# Mutating a minibinder against a bacterial phosphohistidine phosphatase

The target is a bacterial phosphohistidine phosphatase: MPKSRTLFLVRHAKSSWDDAGLDDKDRPLNGRGKEEAPKMGKHLAGYSVKPELITSSPAVRALKTAQKIARELGFKKSDVLVNEGLYTFEGGSLTDVIKGFDDKYRSVMLIGHNPAVTALVNELSTTGIDNVPTCGVVLLEFKDTKWKDIGKGSGKLLEFDYPKKLWGQA

Starting binder: MDEEVERLFESLKELIFRTIGRLSEKRLFFIIFEAYDELAEDLDEEEKEELRRAARRLRAMVRAAFQ

The predicted pose of the binder on its target:
Amino acid sequence: MPKSRTLFLVRHAKSSWDDAGLDDKDRPLNGRGKEEAPKMGKHLAGYSVKPELITSSPAVRALKTAQKIARELGFKKSDVLVNEGLYTFEGGSLTDVIKGFDDKYRSVMLIGHNPAVTALVNELSTTGIDNVPTCGVVLLEFKDTKWKDIGKGSGKLLEFDYPKKLWGQA
Amino acid sequence: MDEEVERLFESLKELIFRTIGRLSEKRLFFIIFEAYDELAEDLDEEEKEELRRAARRLRAMVRAAFQ
């Protein structure tokens, strides 16, 4: 049987622009993002595939998204690993982080930023998407592939969920 | 343009200009893109076009600051 690895690519939930004095790294989730992140975590708890490792950009909006999702998946907030390399807007930089994951983890979730997340989905997946919205989740499957060997077109898109699709109104 | 969107965009401009001496042109462009993309999620096509034009003007201002 081929050994599959799965990757959850998550864009942070909706952020706040209310405090113009904050640096970009420090911008928090807004009210909508605080509501949607735990709802997405609860939705993901219904998936047949569960992450074994949850890692996040150090940006407040990403880390809080990760922690709220992690709680609903049975992780402690402290189980979310901060990775400075995930605070990037370039898909290639995300690939470098993914290639460094320990192969003992068969399923990993990362929380990052657009346009890097969207670009990475389209790089790795055999199926393209237009855009990953805030709090959007893409699940990719890589058959018989070590993390270091992840490459263009090596992943199959299994799921693409986001708040407007799941709970949205017109 | 919606008043809420205008207020949020003004906050973006303030952030950009406050950090222009500390961040690369490329990083500032990505921040502008992320803000546009996030704000546009709930806009109609006319509002998106207005925001796109405002974002384009902001990118031009950033580019000019870098020469």

All structures and binding effects here are computational predictions, with no experimental measurements behind them.

## The central helix and the target's W17 loop

F33->E + E34->W is predicted to be severely damaging relative to the starting design. Originally, binder F33 rests against target P115, while binder E34 hydrogen-bonds to target H12 and pairs with target R61. The variant cannot be placed reliably, so the cause is uncertain, but trading the positions of an aromatic group and an acid probably mismatches both sites.

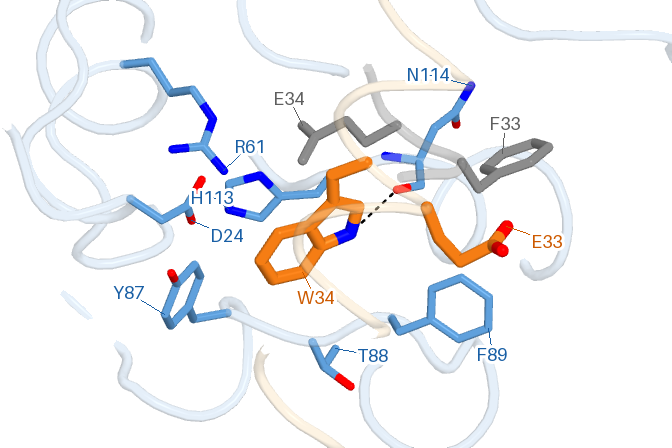
E34->W + F33->E, with old side chains in gray, new ones in orange and target residues, including D24, R61, F89 and N114, in blue. Only one of the repeated predictions is pictured each time, with dashes for its possible hydrogen bonds; the description keeps to bonds found in a majority of the models.

R7->E + R18->K + K26->L scores below the starting design. Salt bridges to target D18, D23 and E90 disappear. Binder K18 keeps its positive charge but only grazes target A20, whereas arginine hydrogen-bonds to the target backbone at A20, G21 and L22. Any of these losses could contribute.

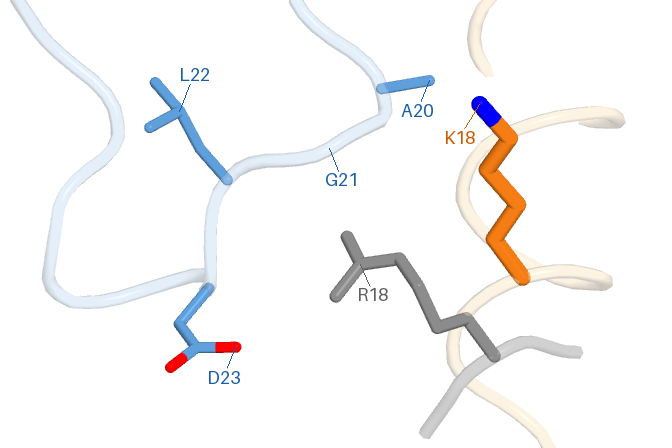
R18->K beside target A20, G21, L22 and D23.

With L15->M + R52->A, predicted affinity increases, and this variant becomes the current lead. Binder L15 contacts target W17, D23 and D24; methionine contacts W17 and A20. Binder S11 gains a hydrogen bond to the target A20 backbone, and binder I31 reaches target W17. Flexible methionine may help the helix settle against this loop. Position 52 has no persistent target contact either way, though an indirect effect remains possible.

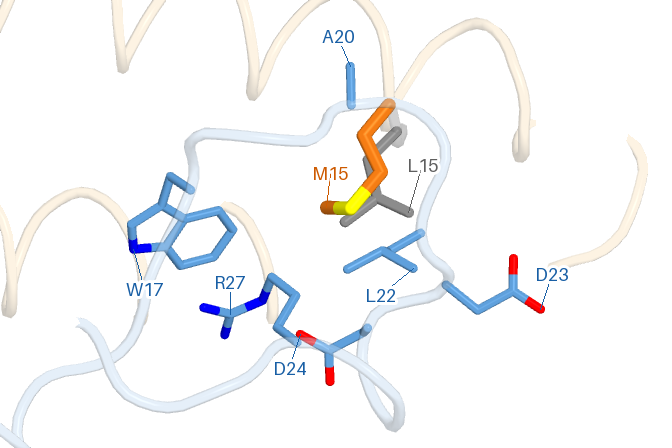
L15->M among target W17, A20, D23 and D24.

I31->L + A35->E makes the modelled interaction much weaker. At position 31, leucine keeps target D24 but exchanges W17 for F89. Binder E35 retains alanine's contact with target W17 and even adds a hydrogen bond to it. Partly burying a charge beside that ring may cost more than the bond returns, and binder S11 and M15 also lose contacts with target A20.

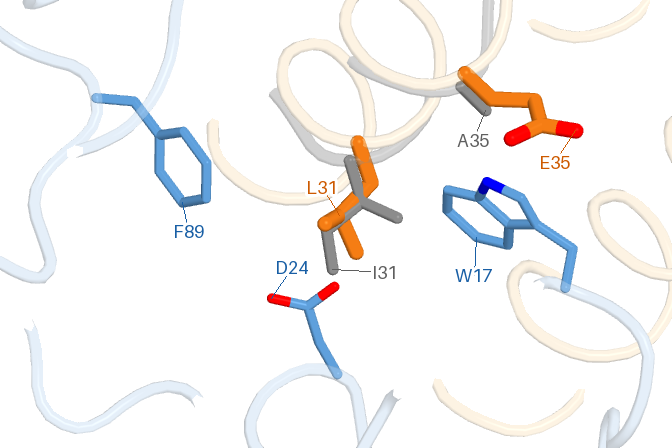
I31->L + A35->E with target W17, D24 and F89.

## The basic patch and the neighbouring loop

L28->N + D37->S scores far below the current lead. Binder D37 forms a salt bridge with target R11 and hydrogen bonds to target N114 and N131; neutral serine manages only a hydrogen bond to R11. That loss is a plausible cause. Position 28 makes no lasting target contact, but a polar replacement could also disturb the binder's own packing.

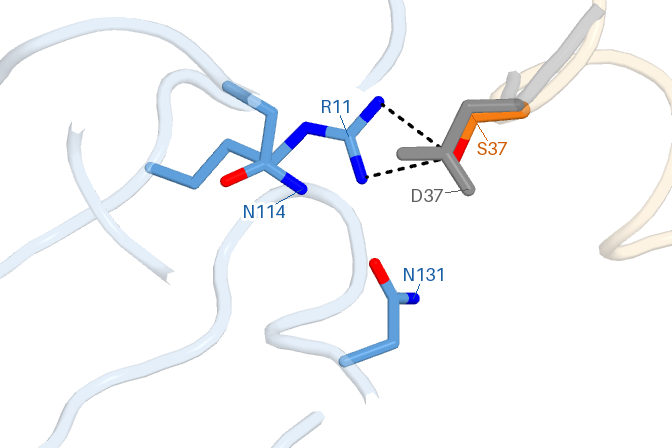
D37->S near target R11, N114 and N131.

For L12->E + E41->D, predicted affinity decreases sharply, and no dependable binding arrangement emerges. In the lead, binder L12 lies against target W17. Binder E41 pairs with target R11, K14 and R32 and hydrogen-bonds to target T134. Aspartate is one methylene shorter and may not span this network, while glutamate at 12 puts charge into a hydrophobic contact.

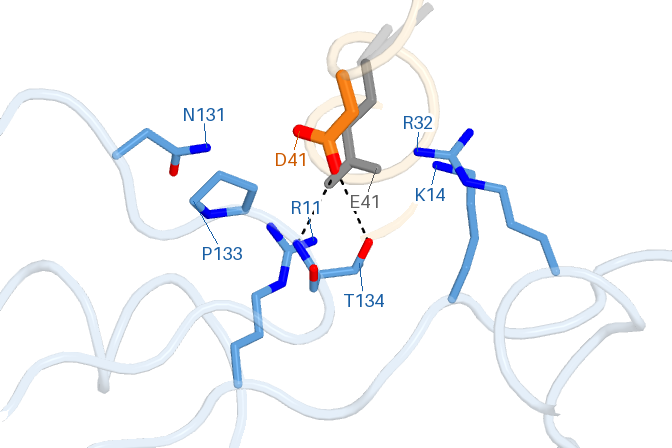
E41->D with target R11, K14, R32 and T134.

D37->S + E41->R is predicted to be highly damaging. Both binder acids that pair with target R11 are removed, and one becomes a positive residue where the target presents R11, K14 and R32. Repulsion is a reasonable inference, although the variant's placement is too uncertain to assign new contacts.

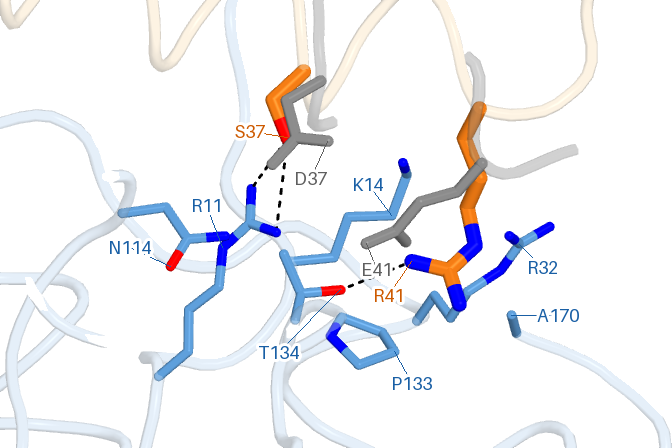
E41->R + D37->S around target R11, K14, R32 and N114.

The modelled interaction gets far weaker with R18->P + I31->L. Proline loses arginine's hold on the target's A20 to D23 stretch and, having no backbone NH, probably distorts the first helix. Binder L8 also loses target W17 and D18. Here binder L31 keeps the same partners as isoleucine, target W17 and D24, which makes proline the likelier cause without isolating it.

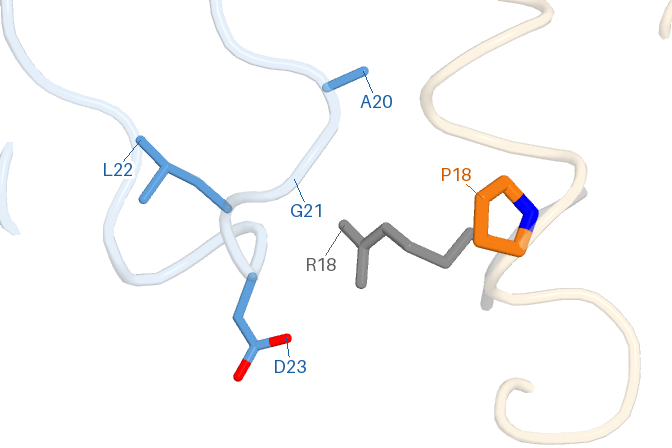
R18->P next to target A20, G21, L22 and D23.

D37->E + E41->G brings a large decrease in predicted affinity. Binder E37 still pairs with target R11 but lacks aspartate's hydrogen bonds to target N114 and N131. Glycine at 41 gives up the whole glutamate network and may loosen the helix. Keeping a salt bridge to R11 appears insufficient by itself.

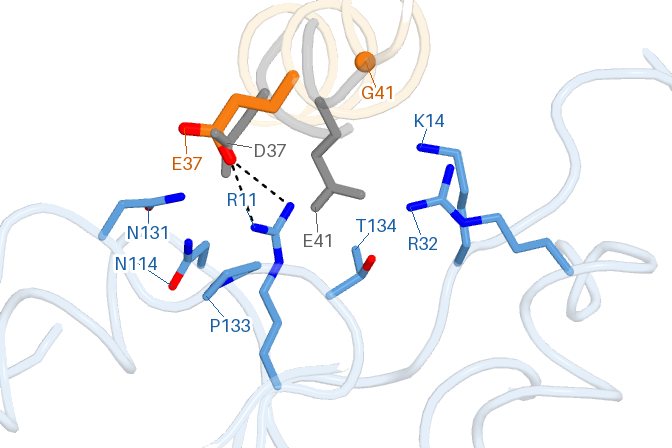
E41->G + D37->E with target R11, K14, N114, N131 and T134.

E14->F + R18->N scores below the current lead. Binder F14 sits against target A20 just as glutamate does, finding no new partner. Binder N18 only brushes target A20 and G21, without arginine's backbone hydrogen bonds or its salt bridge to target D23. Asparagine probably lacks the reach to stand in.

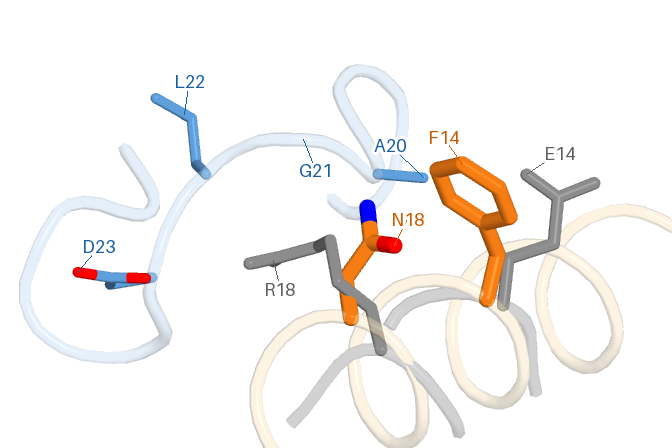
R18->N + E14->F along target A20, G21, L22 and D23.

With A35->M + E41->R, the modelled interaction gets much weaker. Binder M35 stays on target W17, but binder R41 loses glutamate's salt bridges and merely skims target P133 and N131. Binder R7 and S11 also lose polar contacts with target D18 and W17, respectively. Charge reversal likely drives the side chain from the basic patch, and methionine's bulk may shift the loop contacts.

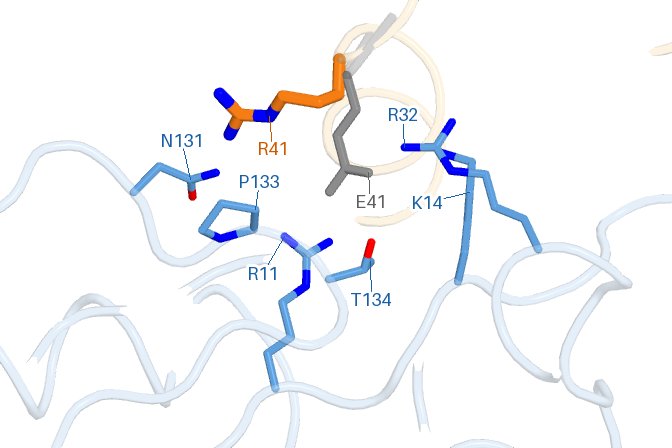
E41->R with target R11, K14, R32, N131 and P133.

## Backbone contacts and aromatic surfaces

S11->L + F33->D is predicted to be damaging. Binder S11 hydrogen-bonds to the target backbone at W17 and A20; leucine has no hydroxyl and makes only glancing contact with that loop. Aspartate at 33 loses phenylalanine's contact with target P115. Each mutation removes chemistry that seems suited to its site, and their effects cannot be separated.

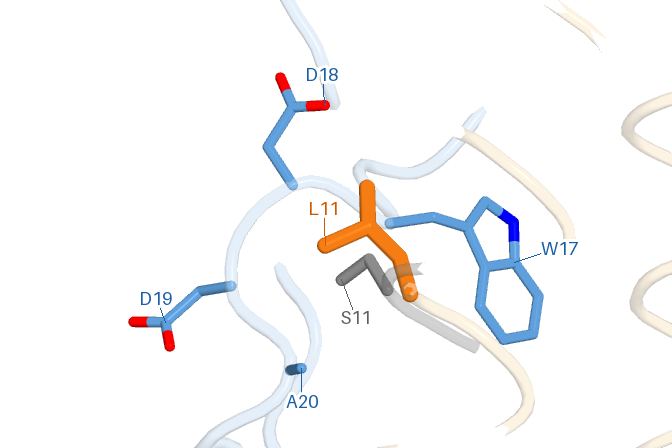
S11->L beside target W17, D18, D19 and A20.

Predicted affinity decreases steeply for L12->F + D37->Y + E38->T, which has no trustworthy bound structure. In the lead, binder E38 hydrogen-bonds to target S15 and W17 and touches target T134. Short, branched threonine may not reach them all. Tyrosine removes the charge that pairs with target R11, while phenylalanine adds bulk beside target W17.

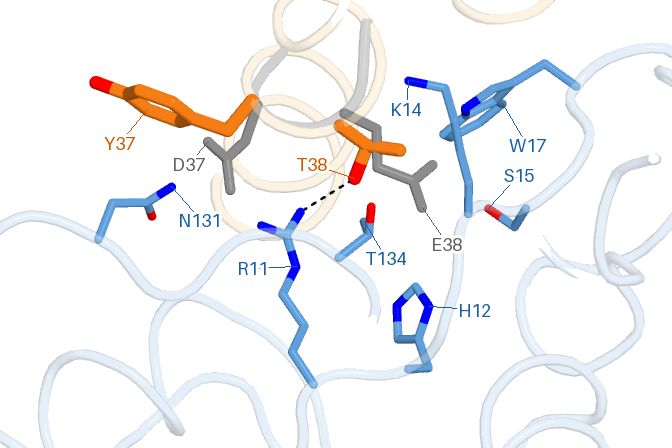
E38->T + D37->Y among target R11, K14, S15, W17 and T134.

S11->T + R27->K + F30->Y is predicted to be tolerated, scoring about level with the current lead, which stays in place. Binder Y30 keeps phenylalanine's contacts with target F89, E90 and P115. Binder K27 adds target Y87 to the existing F89 contact, while binder T11 touches target A20 without serine's hydrogen bonds. Gains and losses may cancel, or each may be small.

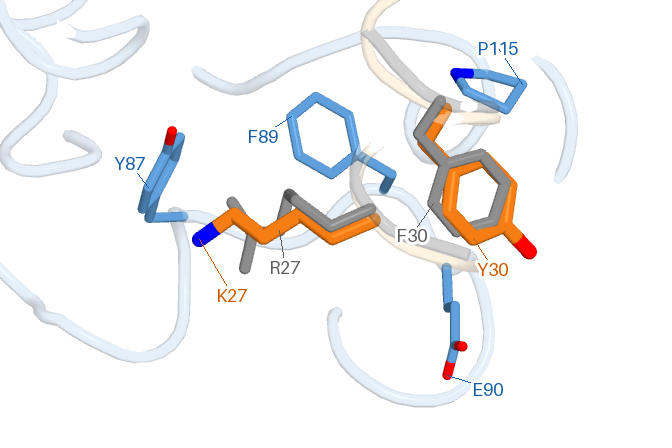
F30->Y + R27->K with target Y87, F89, E90 and P115.

K26->N + A35->L makes the modelled interaction weaker. Binder N26 loses lysine's salt bridge to target E90 and only lightly touches target F89. Binder L35 still meets target W17, but binder R27 loses target F89. The missing charge pair, crowding at W17 or both could account for the result.

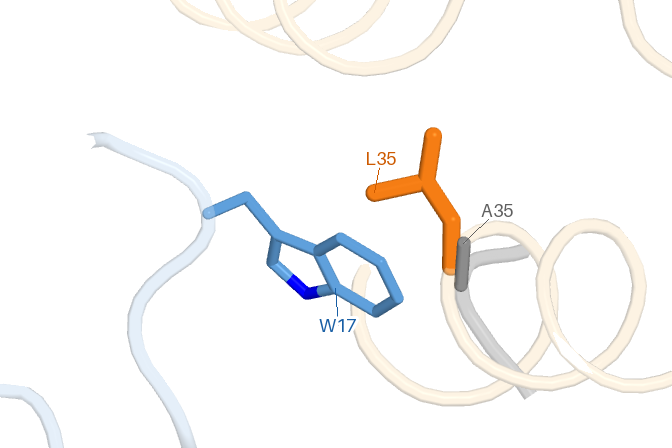
A35->L beside target W17.

R18->S + E38->F scores far below the current lead. Serine is probably too short for arginine's contacts along target A20 to D23, and a phenyl ring cannot reproduce glutamate's hydrogen bonds to target S15 and W17. This reasoning rests on the lead's contacts, since the variant has no reliable placement.

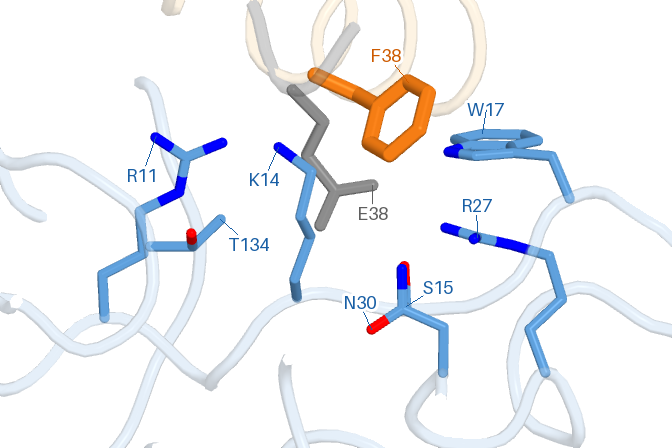
E38->F near target K14, S15, W17 and T134.

L8->W + E34->L is predicted to be strongly damaging. Binder W8 loses leucine's contacts with target W17 and D18. Binder L34 touches target F89 but gives up glutamate's hydrogen bond to target H12 and its salt bridges to target R27 and R61. Although E34 lies near the negatively charged target D24, those polar partners seem to make an acid worthwhile here.

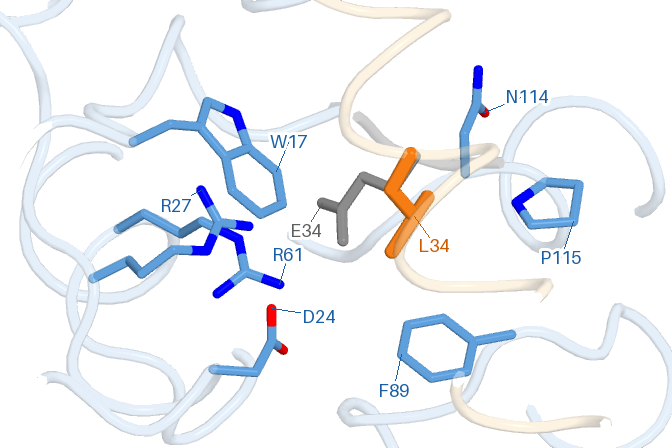
E34->L among target D24, R27, R61 and F89.

R27->F + F30->Y is predicted to be advantageous, and both mutations join the current lead. Binder F27 lies against target Y87 as well as F89, where arginine meets only F89. Binder Y30 retains target F89, E90 and P115. Aromatic packing at 27 is an appealing explanation, since the earlier variant with K27 and Y30 only breaks even. That variant also carries S11->T, however, so the comparison does not isolate phenylalanine.

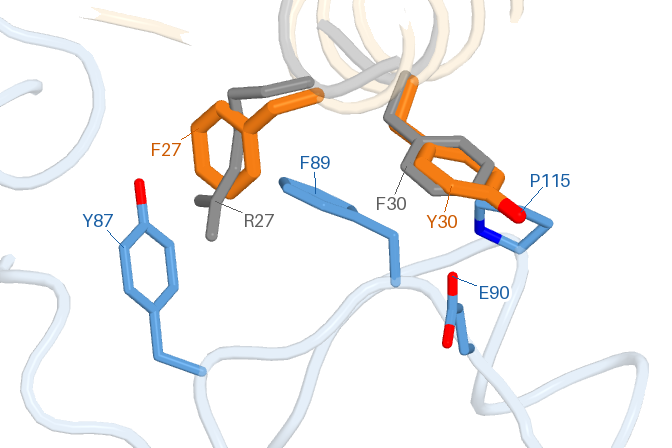
F30->Y + R27->F with target Y87, F89, E90 and P115.

With L8->S + L12->G + T19->Q, the modelled interaction gets stronger, and all three mutations are kept. Binder Q19 hydrogen-bonds to target D23, which threonine hardly reaches, while binder S8 and G12 retain only faint contact with target W17. Binder S11 gains a bond to the target D18 backbone, and binder M15 reaches target D24 and R27. Binder R18 loses its bonds to target L22 and D23. Smaller side chains may let the helix reseat, but the contacts do not fully explain why this exchange pays off.

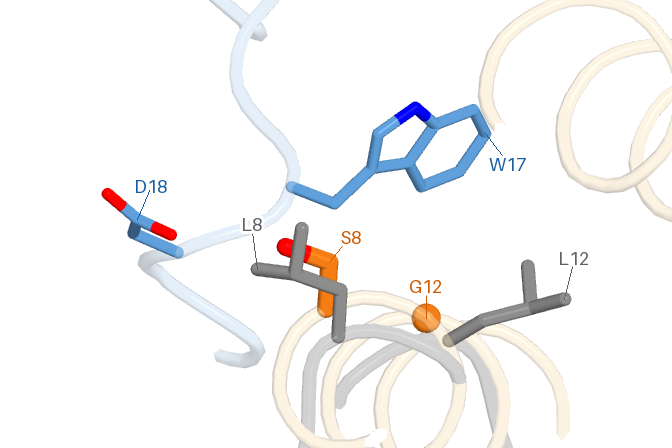
L8->S + L12->G beside target W17 and D18.

## The whole interface

The best design carries L8->S + L12->G + L15->M + T19->Q + R27->F + F30->Y + R52->A. It scores far above the starting design and has a confidently predicted interface.

Final binder: MDEEVERSFESGKEMIFRQIGRLSEKFLFYIIFEAYDELAEDLDEEEKEELARAARRLRAMVRAAFQ

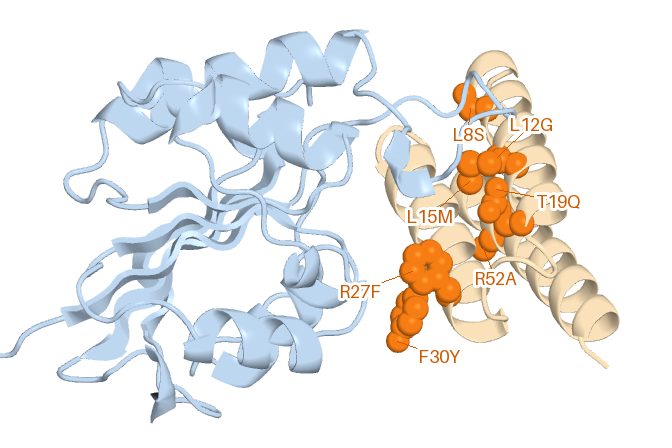
The final complex, with the target in pale blue, the binder in pale orange and side chains that differ from the start as orange spheres.

The predictions favor an acidic face on the binder's second helix. Binder E34 serves target H12, R27 and R61; binder D37 serves target R11, N114 and N131; binder E38 serves target S15 and W17; and binder E41 serves target R11, K14 and T134. Every variant that alters one of these acids scores far lower, though always with other mutations present. Length may matter as well as charge.

Beside that face, the predictions favor aromatic residues at binder positions 27, 30 and 33, covering target Y87, F89 and P115, with binder K26 paired to target E90. Along the target's W17 loop, they favor the binder's small hydrogen-bonding S11, flexible M15 and polar Q19, with I31 and compact A35 against the tryptophan. Small residues at binder positions 8 and 12 work in combination with Q19. Binder R18 is safest retained, since every variant replacing it scores lower, even though its contacts recede in the best design.

On the same evidence, the binder changes to avoid are removing, resizing or reversing the central acids, placing an acid at 33, adding charge or bulk at 35, and putting proline in the first helix.